The target was the global nitrogen regulator from Nostoc sp.

Target sequence: MIVTQDKALANVFRQMATGAFPPVVETFERNKTIFFPGDPAERVYFLLKGAVKLSRVYEAGEEITVALLRENSVFGVLSLLTGNKSDRFYHAVAFTPVELLSAPIEQVEQALKENPELSMLMLRGLSSRILQTEMMIETLAHRDMGSRLVSFLLILCRDFGVPCADGITIDLKLSHQAIAEAIGSTRVTVTRLLGDLREKKMISIHKKKITVHKPVTLSRQFT

Starting minibinder sequence: MTALDEFEDLLDALLEAMTTPEGGDRERAKEVVRQQAPVVRAALDREPPDPGLRALVDLAIEVVNDPNDDEAKAVRERFLDEFARFEASQ

The two are predicted to dock like this:
Amino acid sequence: MIVTQDKALANVFRQMATGAFPPVVETFERNKTIFFPGDPAERVYFLLKGAVKLSRVYEAGEEITVALLRENSVFGVLSLLTGNKSDRFYHAVAFTPVELLSAPIEQVEQALKENPELSMLMLRGLSSRILQTEMMIETLAHRDMGSRLVSFLLILCRDFGVPCADGITIDLKLSHQAIAEAIGSTRVTVTRLLGDLREKKMISIHKKKITVHKPVTLSRQFT
Amino acid sequence: MTALDEFEDLLDALLEAMTTPEGGDRERAKEVVRQQAPVVRAALDREPPDPGLRALVDLAIEVVNDPNDDEAKAVRERFLDEFARFEASQ
């Protein structure tokens, strides 16, 4: 259901390639920066394949993850929404190998004016992004790091989950550091918490992919 | 891949080894730790010296080879305590 709606937006973007402003296909290897904070906000990006991490970078190099974007997400849109040219606010990094479509923001603005159907698809994409942000706010409101980890894993099951016989596998390779950055914790704390969940048989980990065995049970414990 | 990135894979394998019930799956996880250690060491050899991280790799091998199953939880906590001290010193 969600994947079908997201693919409609990608298809419209690809069809724009025959018009006045063809999108550019870009690829990035894992961990490569797409844009830095402070870069000029000149392009809008559409994620064709892979996952993108948006984070805030603080003094001393600490990063806090604000979003993990799945396929068919749009990003780099803040200046588009405000109508003001501004520098990039987030660090955008390829969390997996990615393939992107990108276009100058002015050309995207023109396309939105000329195509109300594209505008509606953009609004739906942004609504999905807002929902993820609200769920992350709820996650970070937990003061107990175990609760934060479980809440975060459930968000990932929703956005990146693949059903399997034993539960739901999160289709991302997750390092302990990446999880720590997302829940405002430390690598050591995440390592301990994951161990506790494995001992309780609530998760398993294979090739850095986490399978959540009883997502409904975990959800009820933290709602 | 940095030495810390490769060490993260070692951490996953060690955690699996220490939380999996006794049997073939636990022994396979222990073997993954043993196989990953030289990968981390090779990465360390290409980077500025990091004797703290190198010591943690050695400790992980010691932990996996420890024959005292009755203290498996304590053995895991010993490694995590040393890891916490390593991260605090960075």
């Amino acid at each position: 259901m969600i994947v079908t709606q997201d693919k409609a937006l990608a298809n419209v973007f690809r069809q724009m390639a025959t018009g006045a402003f063809p999108p550019v296909v870009e690829t990035f290897e894992r961990n490569k920066t797409i844009f830095f904070p402070g870069d000029p906000a000149e392009r809008v990006y559409f994620l064709l394949k892979g996952a993108v991490k948006l984070s805030r970078v603080y003094e001393a190099g600490e990063e806090i993850t604000v979003a993990l974007l799945r396929e068919n997400s749009v990003f780099g849109v803040l200046s588009l929404l405000t109508g003001n040219k501004s520098d990039r606010f987030y660090h955008a990094v390829a969390f997996t190998p990615v393939e992107l479509l990108s276009a100058p923001i002015e050309q995207v603005e023109q396309a939105l004016k000329e195509n109300p159907e594209l505008s509606m698809l953009m609004l739906r994409g942004l609504s999905s992004r807002i929902l993820q942000t609200e769920m992350m706010i709820e996650t970070l409101a937990h003061r107990d790091m175990g609760s934060r980890l479980v809440s975060f894993l459930l968000i990932l099951c929703r956005d990146f989950g693949v059903p399997c016989a034993d539960g739901i596998t999160i289709d991302l390779k997750l390092s302990h550091q990446a999880i720590a950055e997302a829940i405002g914790s430390t690598r050591v704390t995440v390592t301990r918490l994951l161990g506790d969940l494995r001992e309780k048989k609530m998760i398993s980990i294979h090739k850095k992919k986490i399978t959540v065995h009883k997502p409904v049970t975990l959800s009820r414990q933290f709602t | 891949m940095t030495a810390l990135d490769e060490f993260e894979d070692l951490l996953d394998a060690l955690l699996e080894a220490m939380t999996t019930p006794e049997g073939g799956d636990r022994e396979r996880a222990k073997e993954v730790v043993r196989q990953q250690a030289p990968v981390v060491r090779a990465a360390l050899d290409r980077e500025p010296p990091d004797p703290g991280l190198r010591a943690l790799v050695d400790l992980a091998i010691e932990v996996v080879n420890d024959p005292n199953d009755d203290e498996a939880k304590a053995v895991r906590e010993r490694f995590l305590d040393e890891f916490a001290r390593f991260e605090a010193s960075q």

All structures and binding effects described here were inferred by computation, not observed in experiments.

## Design 1: E8D/E16D/L80Y

With E8D/E16D/L80Y, computed binding went up relative to the start. In binder helix 1, Glu8 had rested against target Ser175 and His176 and hydrogen-bonded to the backbone of His176 and Gln177. The shorter Asp8 kept only the salt bridge to target Arg187. Asp16 formed a salt bridge with target Arg198, where Glu16 had simply packed. In helix 4, Tyr80 took over leucine's place against target Thr191 and Arg192, while neighbouring Asp81 lost its bridge to Arg192. No single edit could be credited, and all three were carried forward in the incumbent, the best design so far.

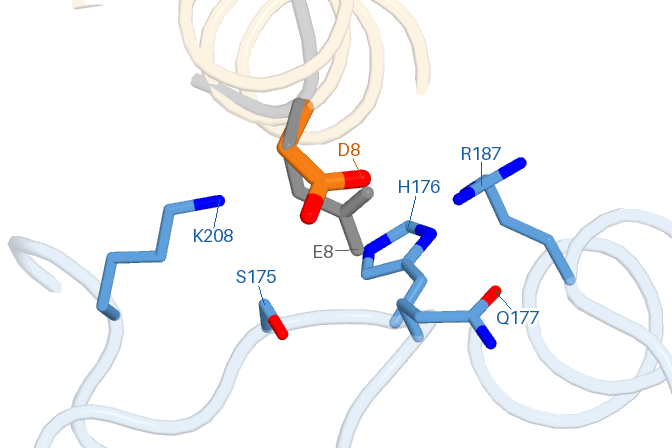
E8D is shown with the old side chain in gray, the new one in orange, and target Ser175, His176, Gln177, Arg187 and Lys208 in blue. Throughout, dashed lines are the polar contacts of just the one model drawn; the discussion ignores those that don't recur across predictions.

## Design 2: D8T/D16G/P21W

D8T/D16G/P21W ranked far lower than the incumbent, and no reliable complex was predicted. The edits removed the charges that had paired with target Arg187 and Arg198, and put a bulky tryptophan in a loop that had only grazed target Lys201. Glycine also tends to destabilize helices, so several causes were plausible.

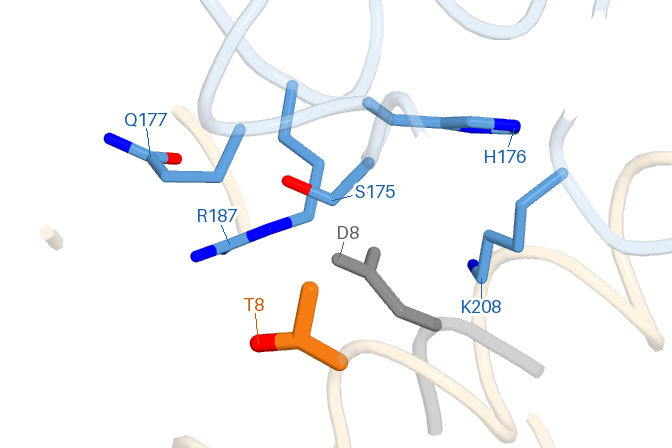
D8T is laid onto the earlier design's pose, near target His176, Gln177 and Arg187.

## Design 3: D8Q

D8Q alone was predicted to impair binding severely, leaving the binder's placement uncertain. Glutamine can form hydrogen bonds, but it is neutral and could not replace the salt bridge from Asp8 to target Arg187. This suggested that the position needed a negative charge.

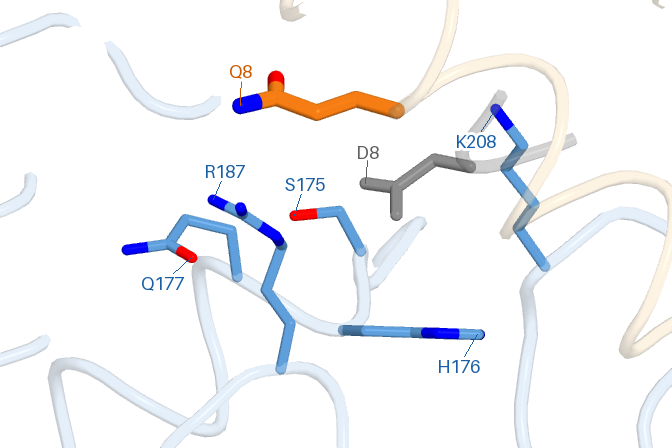
D8Q appears with target Ser175, His176, Gln177 and Arg187.

## Design 4: E87V

Computed binding went down sharply with E87V. In helix 4, Glu87 had lain against target Thr186, Arg187 and Val188 and hydrogen-bonded to the backbone of the latter two. A carboxylate can accept hydrogen bonds from backbone NH groups, whereas valine's short hydrocarbon side chain cannot. That loss probably mattered, although there was no dependable structure to inspect.

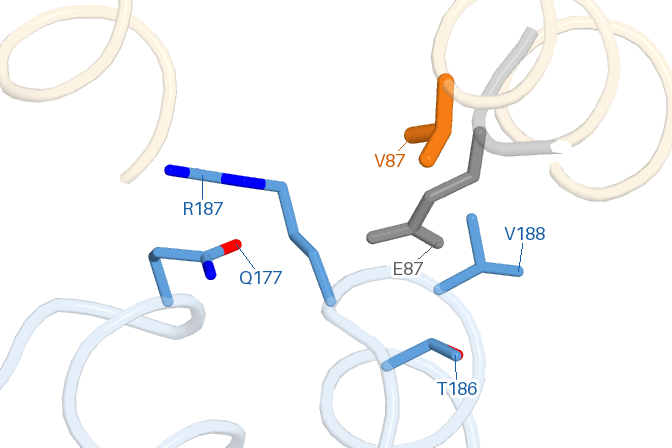
E87V is shown beside target Thr186, Arg187 and Val188.

## Design 5: Y80E

Y80E made the modelled interaction much weaker, with no convincing bound arrangement. Tyr80 had offered a broad ring to target Thr191 and Arg192. A glutamate near an arginine might look attractive, but the result suggested that packing surface was worth more here than a possible charge pair.

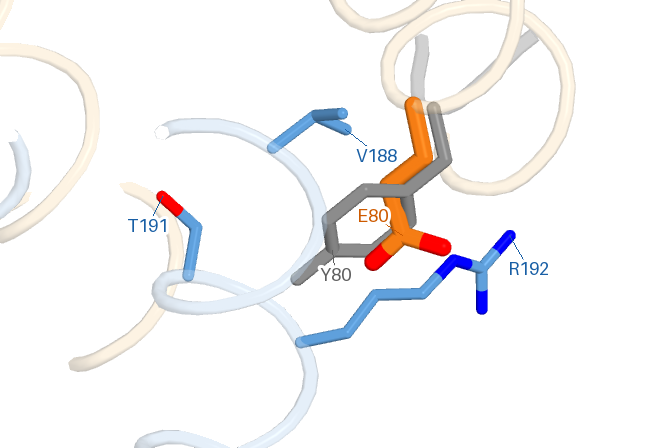
Y80E is placed on the earlier design's pose, with target Val188, Thr191 and Arg192.

## Design 6: E87Y

The E87Y design ranked far lower and could not be placed reliably on the target. Tyrosine offered more surface than valine, as well as a hydroxyl group. Neither apparently substituted for the carboxylate that Glu87 had presented to the backbone of target Arg187 and Val188.

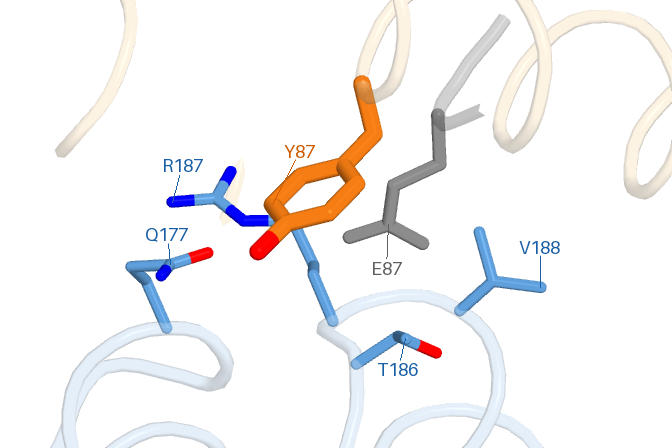
E87Y appears alongside target Thr186, Arg187 and Val188.

## Design 7: L11M

After L11M, the modelled interaction got much weaker. Leu11, in helix 1, had nestled against target His176 and Arg187. Methionine is similarly hydrophobic, but it is unbranched and more flexible, so leucine's shape may have been important. The predicted complex was too uncertain to show why such a mild substitution cost so much.

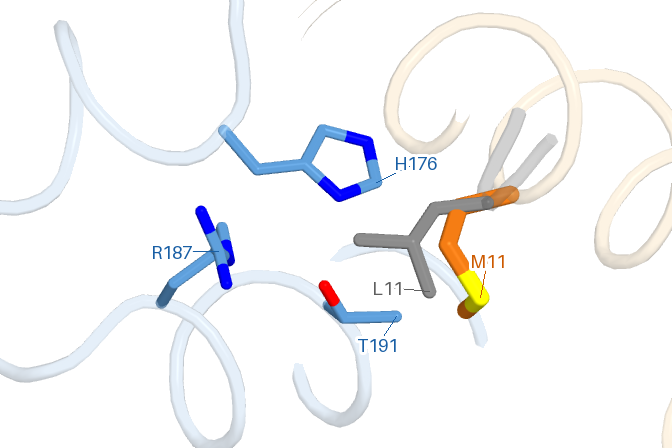
L11M is shown with target His176, Arg187 and Thr191.

## Design 8: L4V/D9P/E87G

L4V/D9P/E87G sent computed binding far down, and no clear binding mode emerged. Leu4 had only brushed target Arg187, but Asp9 had formed a salt bridge with target Lys208. Proline removed that charge and risked distorting helix 1, while glycine removed the Glu87 side chain altogether. The earlier edits at position 87 made E87G a suspect, though its share could not be separated.

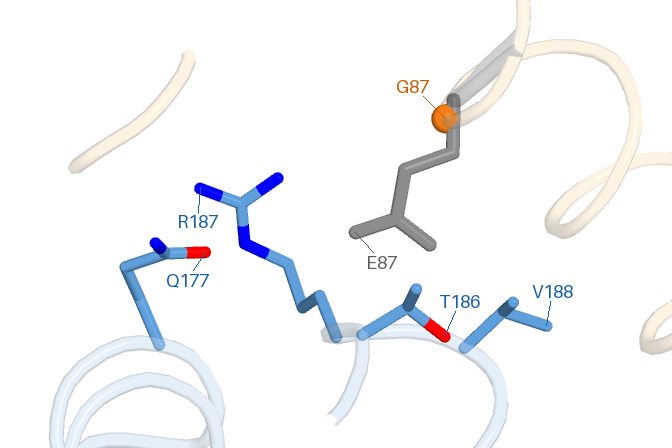
E87G is overlaid on the earlier design's pose, beside target Thr186, Arg187 and Val188.

## Design 9: L15D

L15D was predicted to impair binding greatly. Leu15, in helix 1, had packed against target Thr191 and Arg198, and its replacement gave no trustworthy complex. Threonine's methyl group and arginine's hydrocarbon stem can both serve as nonpolar surfaces. Aspartate probably covered them poorly and would have been costly to bury.

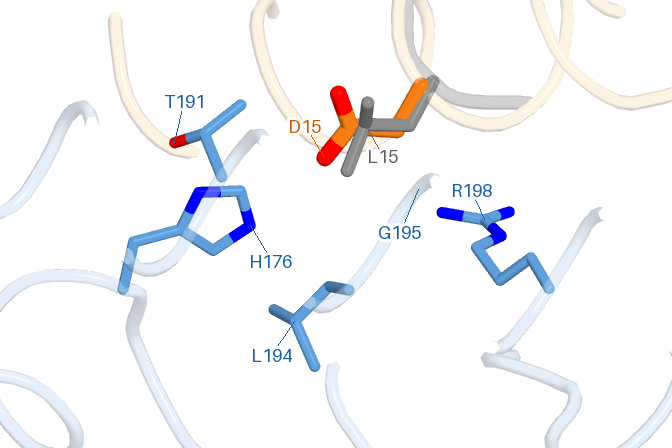
L15D is set on the earlier design's pose, with target Thr191, Leu194, Gly195 and Arg198.

## Design 10: D8N/D9A/L15K

The combination D8N/D9A/L15K ranked far lower, with its position on the target unresolved. Asn8 and Ala9 lacked the charges that had paired with target Arg187 and Lys208. Lys15 brought a positive charge to a site where leucine had met target Arg198. Each edit plausibly made helix 1 a poorer match for this basic surface.

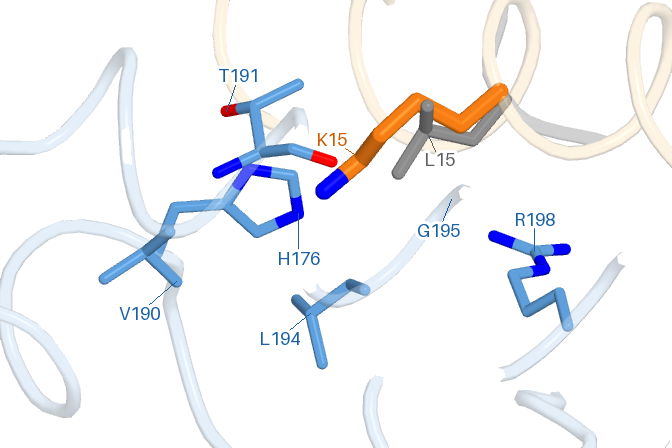
L15K is laid onto the earlier design's pose, near target Thr191, Leu194, Gly195 and Arg198.

## Design 11: D9A

With D9A alone, computed binding went down. Ala9 made no lasting contact with the target, so the lost salt bridge to target Lys208 was the likely cost. The decline was smaller than in design 10, suggesting that D8N, L15K or both had done additional harm there.

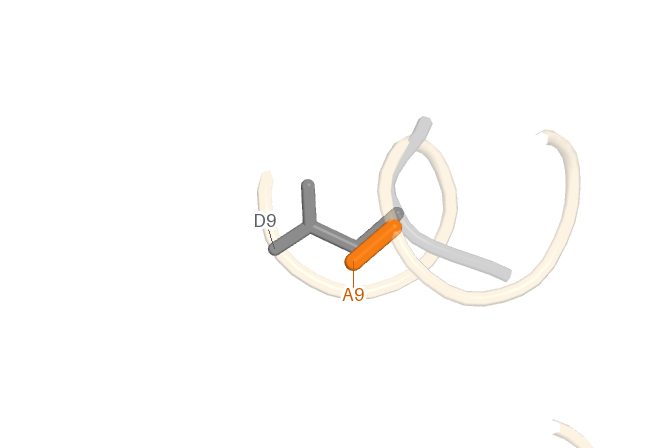
D9A is shown with the old binder laid onto the new pose and no target residue close enough to draw.

## Design 12: D8E

D8E, which restored the starting residue, made the modelled interaction much stronger. Glu8 kept the salt bridge to target Arg187, packed once more against Ser175 and His176, and regained the hydrogen bonds to the backbone of His176 and Gln177. An extra methylene group apparently gave the same charge the reach it needed. This implied that design 1 had ranked higher despite E8D. The design became the incumbent, retaining Asp16 and Tyr80.

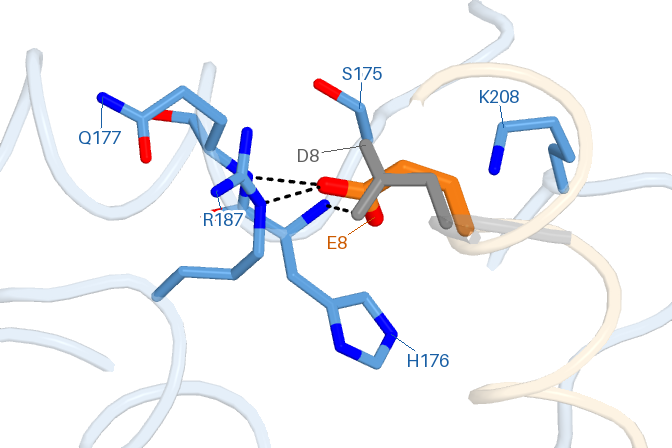
D8E appears with target Ser175, His176, Gln177, Arg187 and Lys208.

## Design 13: F83H

F83H ranked far lower than the new incumbent. In helix 4, Phe83 had spanned target Arg187, Val188 and Thr191, whereas the smaller, more polar His83 no longer reached Thr191. Nearby, binder Glu87 gained a salt bridge to Arg187 but lost contact with target Thr186. The added charge pair apparently did not make up for the reduced packing.

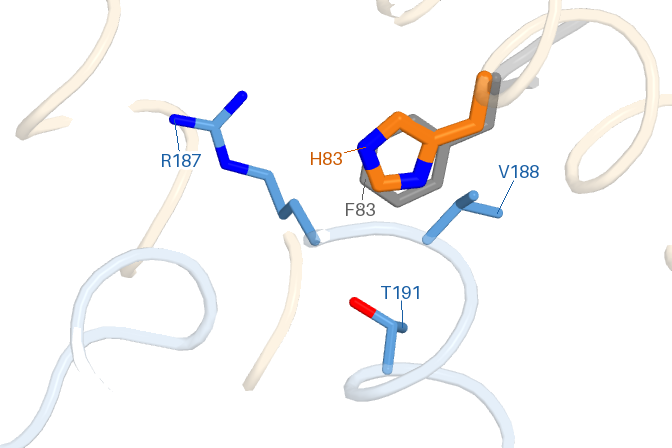
F83H is shown against target Arg187, Val188 and Thr191.

## Design 14: Y80S

Computed binding went down steeply with Y80S, and no credible complex was obtained. Serine was probably too small to cover target Thr191 and Arg192 as tyrosine had. Leucine had also packed there, while glutamate had ranked far lower, so the position seemed to need substantial nonpolar surface.

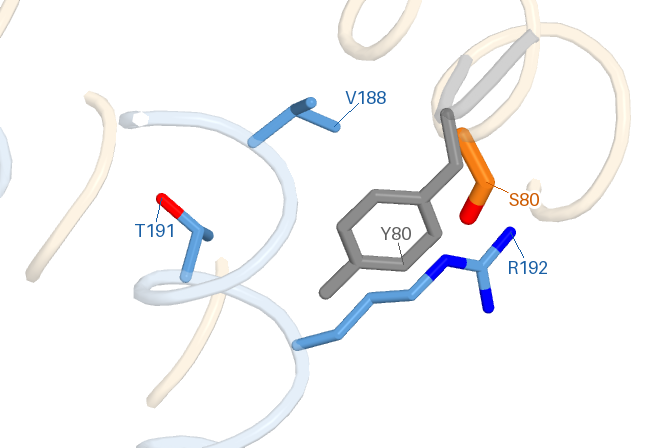
Y80S is placed on the earlier design's pose, beside target Val188, Thr191 and Arg192.

## Design 15: G24F/E77D/F83Y

G24F/E77D/F83Y left the modelled interaction much weaker. Position 24, in helix 2, had no persistent target contact before or after. In helix 4, shortening Glu77 to aspartate broke its salt bridge with target Arg192, while Tyr83 kept phenylalanine's packing partners. Elsewhere in the binder, Glu87 lost its contact with target Thr186 and its hydrogen bond to the Arg187 backbone. Leu4 replaced Leu11 against Arg187, and Glu8 gained a bridge to target Lys208. The shorter acid or the added hydroxyl could have been responsible, but none of these edits was tested alone.

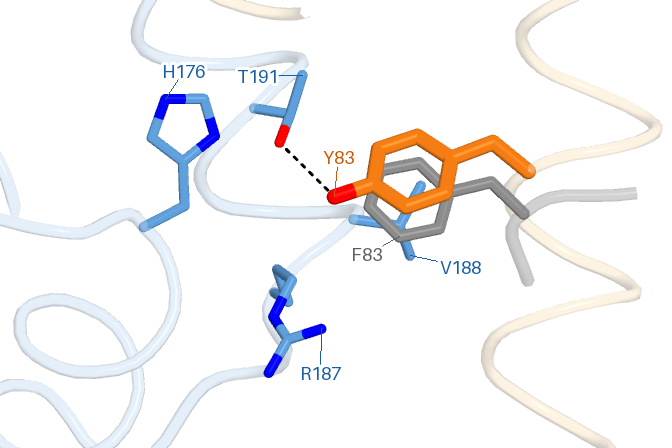
F83Y appears with target His176, Arg187, Val188 and Thr191.

## Design 16: F86W

F86W was predicted to improve binding, and the design became the incumbent. Phe86, in helix 4, had made no stable target contact, and the larger Trp86 only skimmed target Arg187. Meanwhile, target Lys208 gained a salt bridge with binder Glu8 and lost the one with Asp9. These small shifts did not clearly explain the gain.

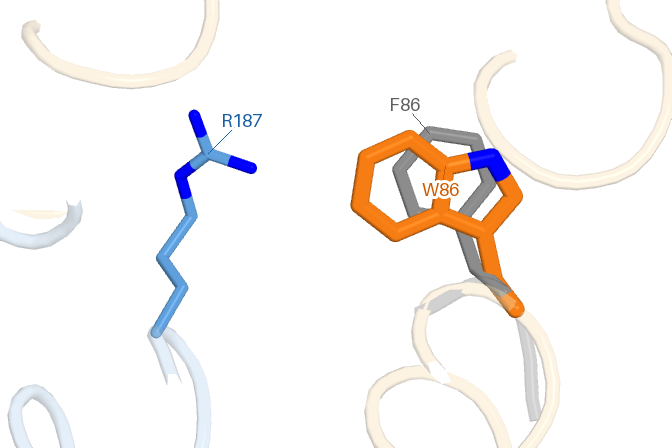
F86W is shown beside target Arg187.

## The final design

Design 16 was the best overall. It differed from the start by E16D/L80Y/F86W, ranked far higher than it, and had a confidently predicted interface.

Final sequence: MTALDEFEDLLDALLDAMTTPEGGDRERAKEVVRQQAPVVRAALDREPPDPGLRALVDLAIEVVNDPNDDEAKAVRERFYDEFARWEASQ

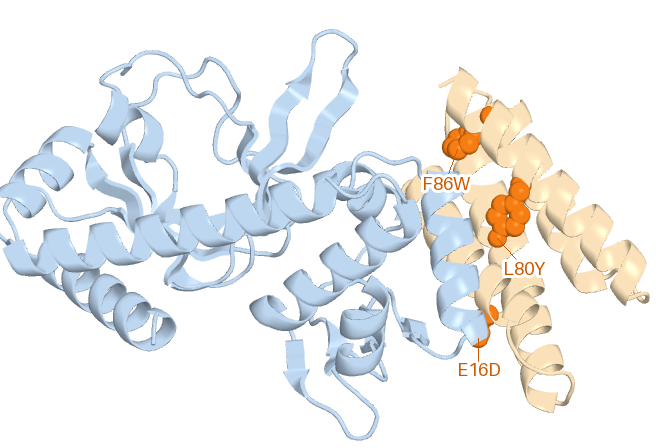
The whole final complex is shown with the target in pale blue, the binder in pale orange, and the side chains changed by E16D/L80Y/F86W as orange spheres.

## What this target wanted from a binder

The predictions favored long acidic side chains on binder helices 1 and 4, able to reach the target's backbone and basic residues. Glu8 engaged the backbone of target His176 and Gln177 while pairing with Arg187 and Lys208, and Glu87 engaged the backbone of target Arg187 and Val188. Binder Asp12, at target His176 and Lys208, and Glu77, at target Arg192, added polar contacts, though neither was tested alone. Aspartate was also preferred to alanine at position 9.

Among these acids, the predictions favored well-fitted nonpolar side chains: Leu11 against target His176 and Arg187, Leu15 against Thr191, Leu194, Gly195 and Arg198, Tyr80 against Thr191 and Arg192, and Phe83 across Arg187, Val188 and Thr191. Binder Thr19, never edited, extended the packing to target Glu199. Tryptophan was preferred at position 86 for unclear reasons, and the contributions of E16D and L80Y were never separated.

The predictions argued against shortening or neutralizing Glu8, replacing Glu87 with an uncharged residue, swapping Leu11 for methionine, and putting small polar or charged side chains at positions 15, 80 and 83. A nearby target arginine was not sufficient reason to add an acid, because at positions 15 and 80 it appeared to serve mainly as a surface to pack against.